Sequence edits in a minibinder for a polyphosphate kinase domain

The target is the polyphosphate kinase N-terminal domain protein from Acinetobacter sp. 1564232.

Target sequence: MTSWPTLASSNQHNLETYINRELSLLEFHKRVLAQAKDIEHPLLERLNFLIIFSRNLDEFFEIRVASLIQKISLMSQATGPEGLPLVEVLKQISKNAHEAVEEQYKILNYTLLPQLQGYGVHLALLQIG

Starting binder sequence: MVEEFLLEEELSFAESNLPLLEIILPFIEPLEEHNPDKEAVKRLKKNVKKRIKRPKKIIKRVKKRR

Structure prediction before any mutation:
Amino acid sequence: MTSWPTLASSNQHNLETYINRELSLLEFHKRVLAQAKDIEHPLLERLNFLIIFSRNLDEFFEIRVASLIQKISLMSQATGPEGLPLVEVLKQISKNAHEAVEEQYKILNYTLLPQLQGYGVHLALLQIG
Amino acid sequence: MVEEFLLEEELSFAESNLPLLEIILPFIEPLEEHNPDKEAVKRLKKNVKKRIKRPKKIIKRVKKRR
């Protein structure tokens, strides 16, 4: 054993080295949502990120979560490659998705809508003539 | 039941998404006239209107199953 690879050895069958694919995809969707908070984006693009997140979450449940449900129906104690029971993965998905929707509404109500209302009032006043 | 869990989650998210999309739409309308990128505003408006259809379909589908 004179030429070991670095600390990133791929020989390890360890649950901690596997990340659940559905949870990872959900985190990616949450990163899309977070773009709506980035003031370096134009306001219109920040709104678009909220809409993209809504679409992605609907598709995520319709396709990915439905697939997990089908696997559980066939084998109730099924686990993913990371060793988590799929039922536990579903519980984590539900919790994280609901928290993300709460964040989505906070971004809309407290950040984006106030700025949009300012634009709407300003634009309406300019059109009085 | 696991199948009921999926139905409840789909309905919950559709019922959240629909009001959010409907709230946004009237705020977009004033931007069309004065935004230098009028095509971006048109695309956003079209996307919002298209996105409203999906939650409505989901709500109808889930309620039919019950």

All structures and binding effects described here are predicted by a model, and none is an experimental finding.

1. F5D/E9D/F13R/L20A is predicted to impair binding, so the starting design remains the parent sequence. All four positions lie on binder helix 1. In the parent, Phe5 rests on target Leu90, Glu9 hydrogen-bonds to target Ser94 and His98, Phe13 sits among target Leu57, Phe61 and Val101, and Leu20 meets target Tyr105 and Leu108. The variant cannot be placed reliably. Stripping away so much hydrophobic surface is a plausible cause, but no edit can be singled out.

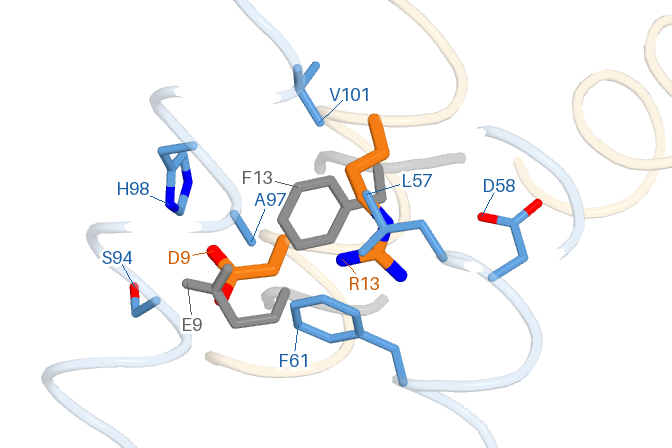
F13R and E9D, with old side chains in gray, new ones in orange, and target residues including Leu57, Phe61, Ser94 and His98 in blue. Dashes in these pictures mark polar contacts in a single prediction; some don't hold up in repeat predictions, and the text doesn't count them.

2. With E9D/E10D/L31F/V41R, the modelled interaction gets much weaker, and the edits are dropped. No dependable structure emerges. Asp9 may be too short to reach the target's Ser94 and His98, while Arg41, on helix 2, puts a charge where valine touched target Leu44. Phe31 adds bulk beside target Tyr119, whereas the replaced Glu10 only grazed target Glu62.

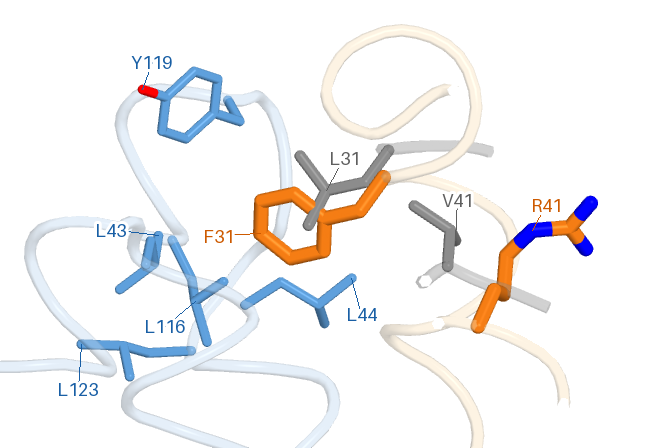
L31F and V41R with target Leu43, Leu44, Leu116, Tyr119 and Leu123.

3. V48M/I58R underperforms in silico and is not kept. On helix 2 of the parent, Val48 lies against target Ile51, and Ile58 has no lasting partner. A longer methionine may fit poorly against that target isoleucine, but the variant's placement is too uncertain to show this.

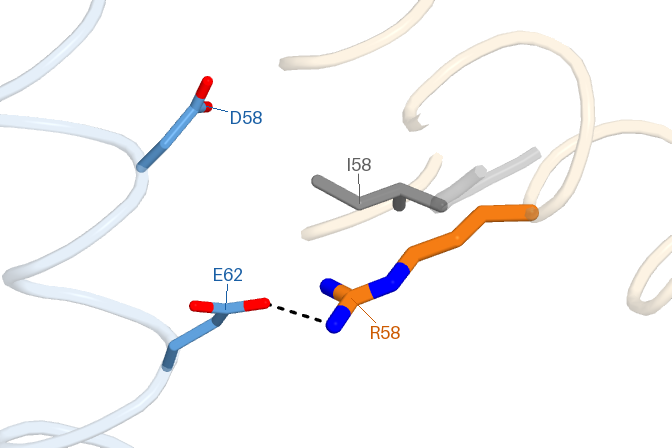
I58R with target Asp58 and Glu62.

4. F27Y/H34K is predicted to improve binding greatly and becomes the parent sequence. Late in helix 1, Tyr27 keeps the ring contacts with target Leu113, Leu116 and Gln117, while Lys34 retains target Leu123 and adds Gln127. Binder Ile28 now meets target Leu116 and binder Asn35 hydrogen-bonds to target Tyr119, although binder Val41 loses its packing. This end of the helix seems to settle more fully against the target, an effect that cannot be assigned to either edit alone.

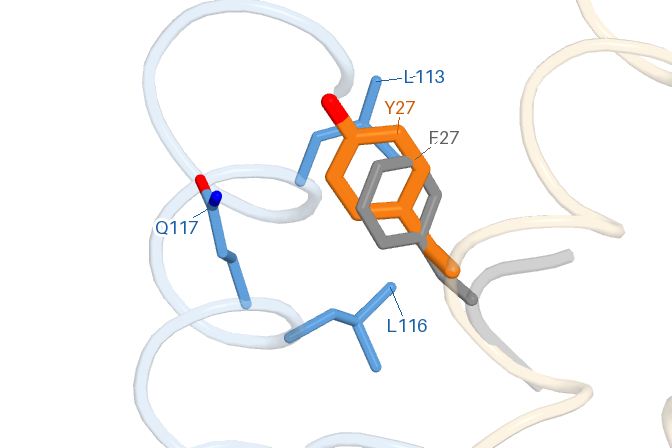
F27Y with target Leu113, Leu116 and Gln117.

5. The predicted effect of E9R/S16P/E33M/R51M is strongly negative, and the parent sequence stands. Without a trustworthy model of the complex, the reasons are inferred. Arg9 reverses the charge of the group that bonds to target Ser94 and His98, and Pro16 may distort helix 1 beside target Tyr105. Any relief from removing binder Arg51, close to the like-charged target Arg55, does not compensate.

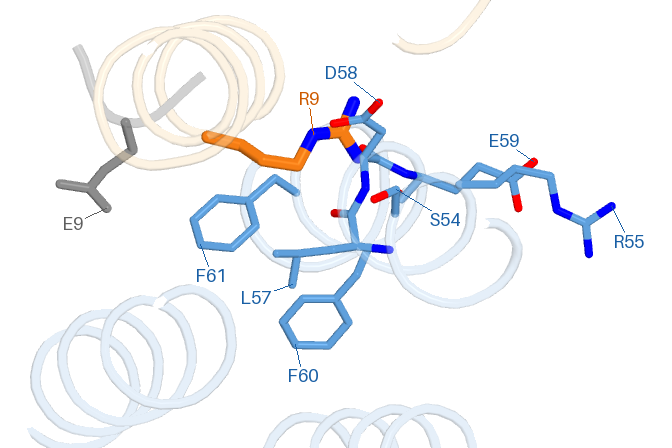
E9R, with the variant laid onto the earlier design's pose, and target residues Ser54 through Phe61.

6. V2P/P26A outperforms the parent sequence in silico, and both edits are carried forward. Pro2 touches target Ile69 as valine did, and position 26 has no steady contact before or after. Nearby, binder Ile24 gains target Leu50 and binder Tyr27 gains target Val121, while Lys34 trades its packing for a hydrogen bond to the backbone of target Gly120. Proline suits the start of a helix better than its middle, so a more regular helix 1 is a reasonable explanation.

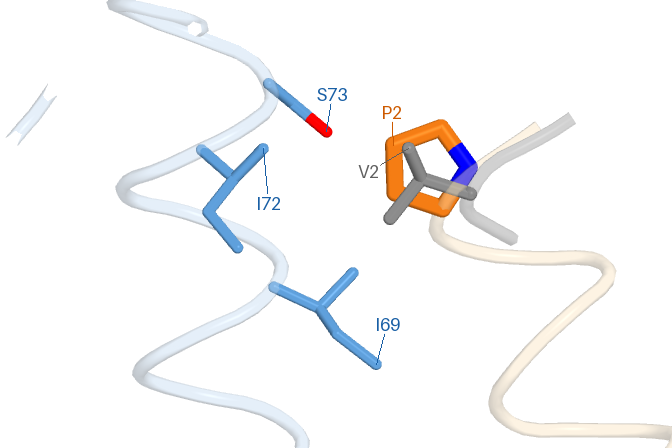
V2P with target Ile69, Ile72 and Ser73.

7. N17H/P30A leaves predicted binding about the same and is not adopted. Asn17 hydrogen-bonds to target Ser54, whereas His17 leans on target Ser54 and Leu57. Ala30 only brushes target Val121. The added packing may roughly offset the lost polar contact.

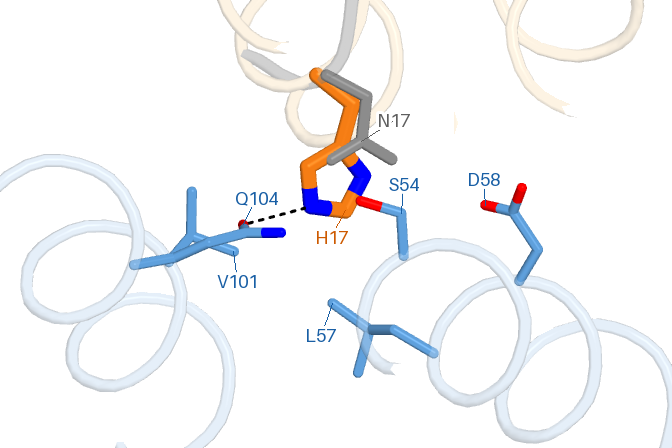
N17H with target Ser54, Leu57, Asp58, Val101 and Gln104.

8. P2W/L20Q/V41I/R54K is inferior by the score and is set aside. Several contacts are gained: Trp2 spreads onto target Ile72, Val87 and Leu90, Ile41 reaches target Leu44, and Lys54 pairs with target Glu62. Gln20, however, loses leucine's contact with target Gln104 and the backbone hydrogen bond to target Tyr105. A polar amide in this largely hydrophobic site may cost more than the other contacts return.

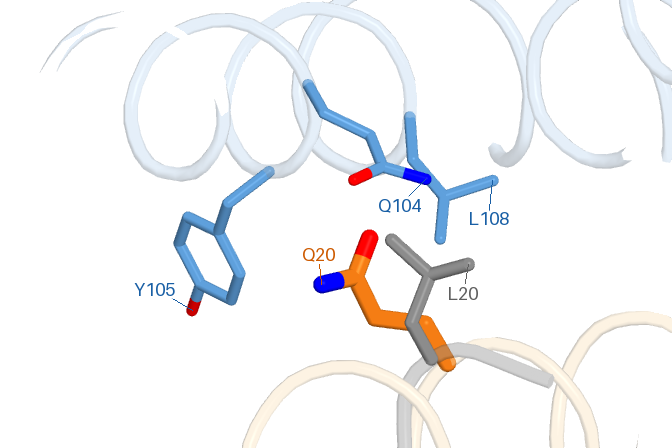
L20Q with target Gln104, Tyr105 and Leu108.

9. The modelled interaction gets weaker with P2L/S12P/S16K/L21H, so the parent sequence is unchanged. Lys16 gains target His98, Val101 and Glu102, and His21 exchanges packing on target Ile51 for a hydrogen bond to target Ser54. Meanwhile, binder Leu6 loses target Phe61 and Ile69, and binder Glu9 loses its bond to target His98. A proline at position 12 could be disturbing this stretch of helix, although the step does not isolate it.

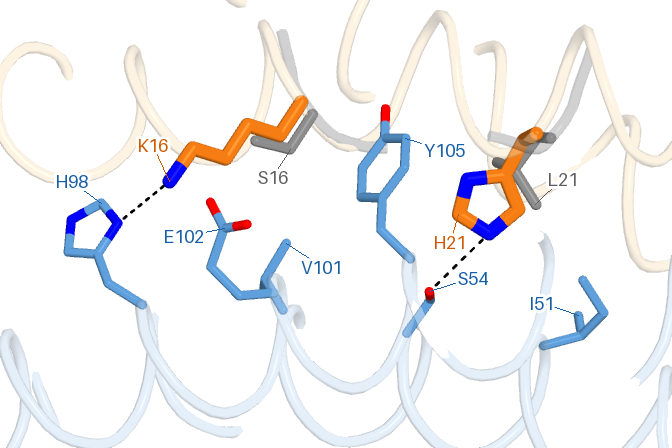
S16K and L21H with target Ile51, Ser54, His98, Val101, Glu102 and Tyr105.

10. F13W/I24L has a negative predicted effect and is discarded. Trp13 keeps target Leu57, Phe61 and Val101, but gives up Ala97 and His98 and meets Asp58. Binder Glu9 also loses its hydrogen bond to target His98, and Leu24 no longer reaches target Leu47 or Leu108. Both edits preserve hydrophobic character, which suggests that shape matters in at least one of these sites.

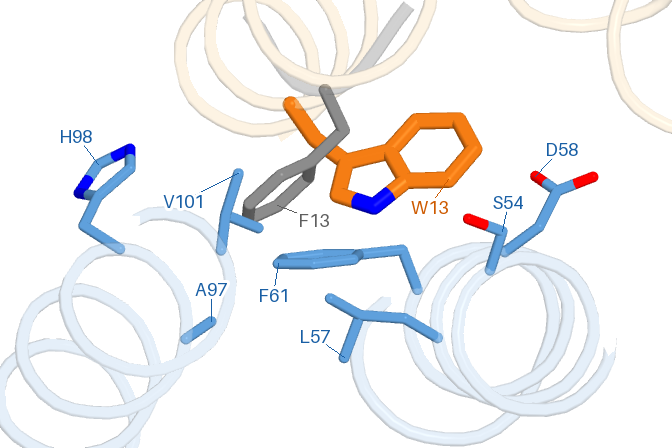
F13W with target Leu57, Asp58, Phe61, Ala97, His98 and Val101.

11. L6F/E9H/N17K/E29Q underperforms by a wide margin in silico, and the parent sequence stays. Phe6 adds target Val65, Lys17 replaces a hydrogen bond to target Ser54 with a salt bridge to target Asp58, and Gln29 makes no lasting contact. His9 still bonds to target Ser94 but loses Phe61 and His98. Losing glutamate's hold on that target histidine is a plausible contributor, consistent with the earlier steps that alter position 9.

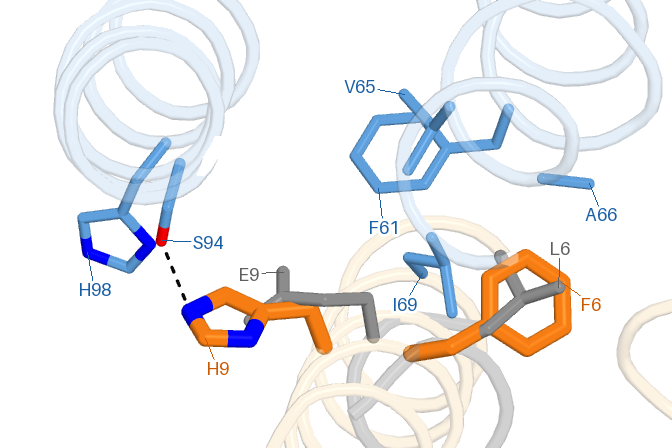
L6F and E9H with target Phe61, Val65, Ala66, Ile69, Ser94 and His98.

12. S16K/N17H/R54K/K64E is superior by the score and becomes the parent sequence. Lys16 keeps the backbone hydrogen bond to target Tyr105, lays its long chain on target Val101 and bonds to target His98. His17 bridges target Ser54 and Gln104 through hydrogen bonds. On helix 2, Lys54 leaves target Asp58 for a salt bridge with target Glu62, and binder Arg51 now pairs with that aspartate. Glu64 stays off the interface. The benefit may come from this combined polar network, since the first three edits have each appeared in other combinations without a gain.

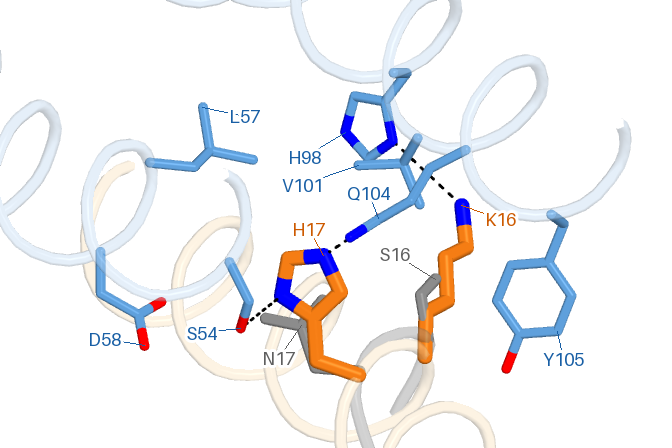
N17H and S16K with target Ser54, His98, Val101, Gln104 and Tyr105.

13. F13I/L20A is predicted to impair binding severely and is not retained. Ile13 still meets target Leu57 and Phe61 but falls short of Ala97, His98 and Val101. Ala20 loses target Gln104 and Tyr105 and scarcely reaches Leu108. The smaller side chains probably leave the hydrophobic centre of the interface underfilled.

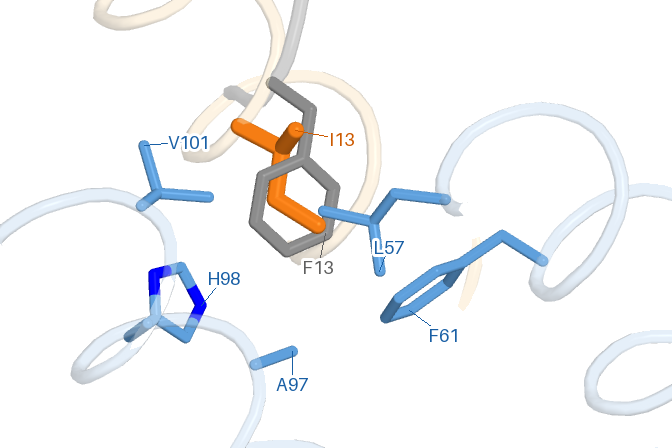
F13I with target Leu57, Phe61, Ala97, His98 and Val101.

14. With L20I/L44I, the modelled interaction gets far weaker, and both leucines stay. Ile20 loses target Leu108. On helix 2, binder Ile44 keeps target Leu44 and Asn48 but loses Leu47 and Ile51. Isoleucine matches leucine in size but branches closer to the backbone, so the loss probably reflects shape and reach.

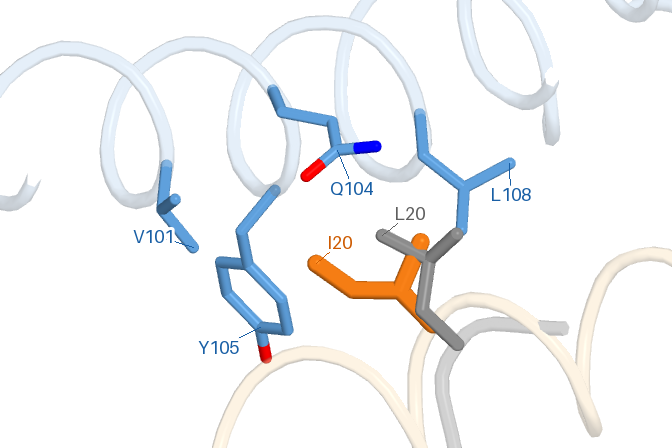
L20I with target Val101, Gln104, Tyr105 and Leu108.

15. The predicted effect of E10M/P30A is essentially neutral, so the parent sequence is kept. Met10 removes a negative charge near target Glu62 and lies against that residue and target Phe61. Ala30 gives up the contacts that proline makes in this parent with target Val121 and Leu123. The effects may cancel, or both may be small.

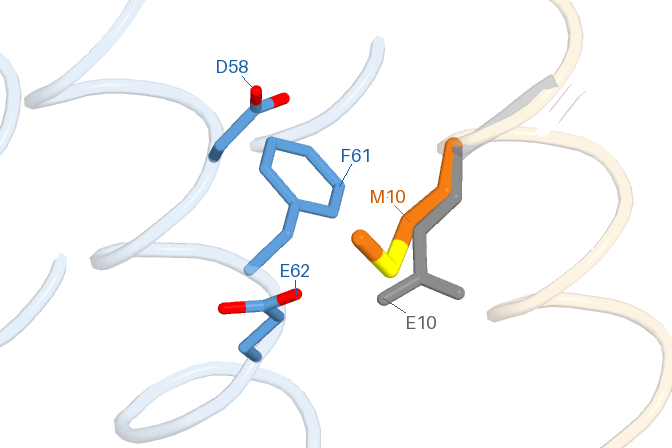
E10M with target Asp58, Phe61 and Glu62.

16. Y27W/I58Y underperforms in silico and is dropped. In this parent, Tyr27 lies among target Leu113, Leu116, Val121 and Leu123 and hydrogen-bonds to target Gln117. Trp27 keeps the leucines but loses the valine and glutamine. Position 58 has no steady partner with either side chain, so a poorer fit of the larger ring at 27 is the likelier cause.

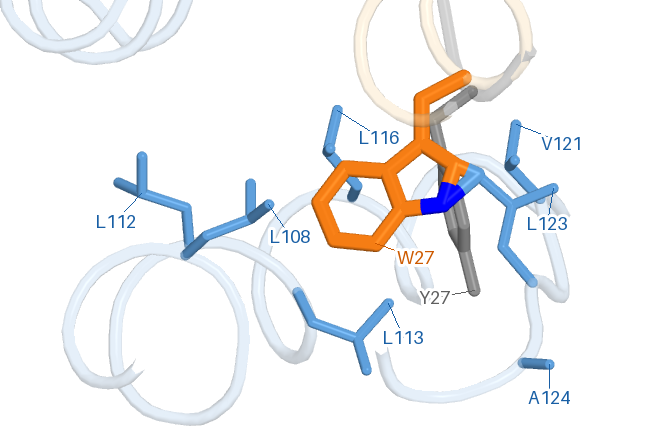
Y27W with target Leu113, Leu116, Val121 and Leu123.

17. E9N/L20W/Y27F/L44F is far inferior by the score, and none of its edits is kept. Asn9 loses target His98, and Trp20 leaves target Tyr105 while reaching Leu50 and Ile51. Phe27, lacking the hydroxyl, retains only target Leu116 and Leu123, and binder Phe44 loses target Ile51. The penalty may be spread across several of these sites.

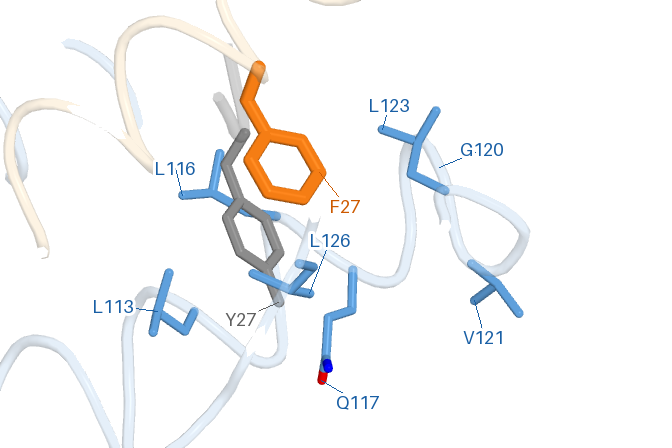
Y27F with target Leu113, Leu116, Gln117, Val121 and Leu123.

18. L21H/D37M has a strongly negative predicted effect, and the parent sequence stands. The binder adopts a different pose. His21 keeps leucine's partner, target Ile51, and adds target Ser54, Arg55 and Asp58. In the loop, where Asp37 had no steady contact, Met37 meets target Leu44, Tyr119 and Val121. These added contacts do not explain the result, though they may come at the expense of the earlier arrangement.

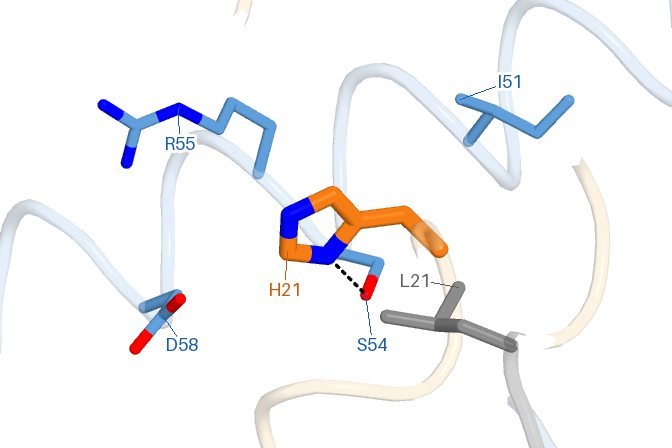
L21H, with the old binder laid onto the new pose, and target Ile51, Ser54, Arg55 and Asp58.

The best design overall comes from step 12 and carries V2P/S16K/N17H/P26A/F27Y/H34K/R54K/K64E. It far outperforms the starting design in silico, and its interface is predicted with confidence.

Final binder sequence: MPEEFLLEEELSFAEKHLPLLEIILAYIEPLEEKNPDKEAVKRLKKNVKKRIKKPKKIIKRVKERR

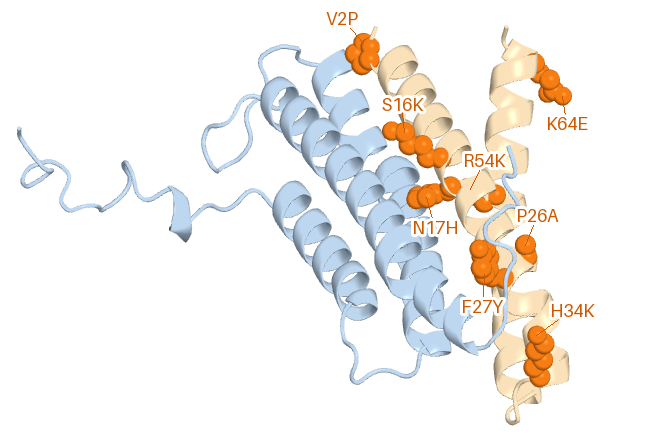
The whole final complex, with the target in pale blue, the binder in pale orange, and side chains that differ from the start as orange spheres.

For this target, the predictions favor a long helix with a closely fitted hydrophobic face. Binder Phe13 spans target Leu57, Phe61 and Val101, binder Leu20 meets target Tyr105 and Leu108, and binder Tyr27 joins ring packing around target Leu116 with a hydrogen bond to target Gln117. The binder's Phe5, Leu6, Leu21 and Ile24 extend this face, and its Leu44 and Val48 cover target Ile51 from helix 2.

Alongside this core, the predictions favor polar side chains with enough reach: glutamate at 9 for target Ser94 and His98, lysine at 16 for target His98, and histidine at 17 for target Ser54 and Gln104. Positive residues at binder positions 51 and 54 complement target Asp58 and Glu62.

The predictions argue against replacing binder Glu9, changing the size or branching at binder positions 13, 20 and 44, placing tryptophan at 27, making 20 or 21 polar, or adding proline in the middle of helix 1. Because every step combines edits, these preferences are inferences from recurring patterns. Across those patterns, keeping the fit of the core appears to matter more than adding contacts around it.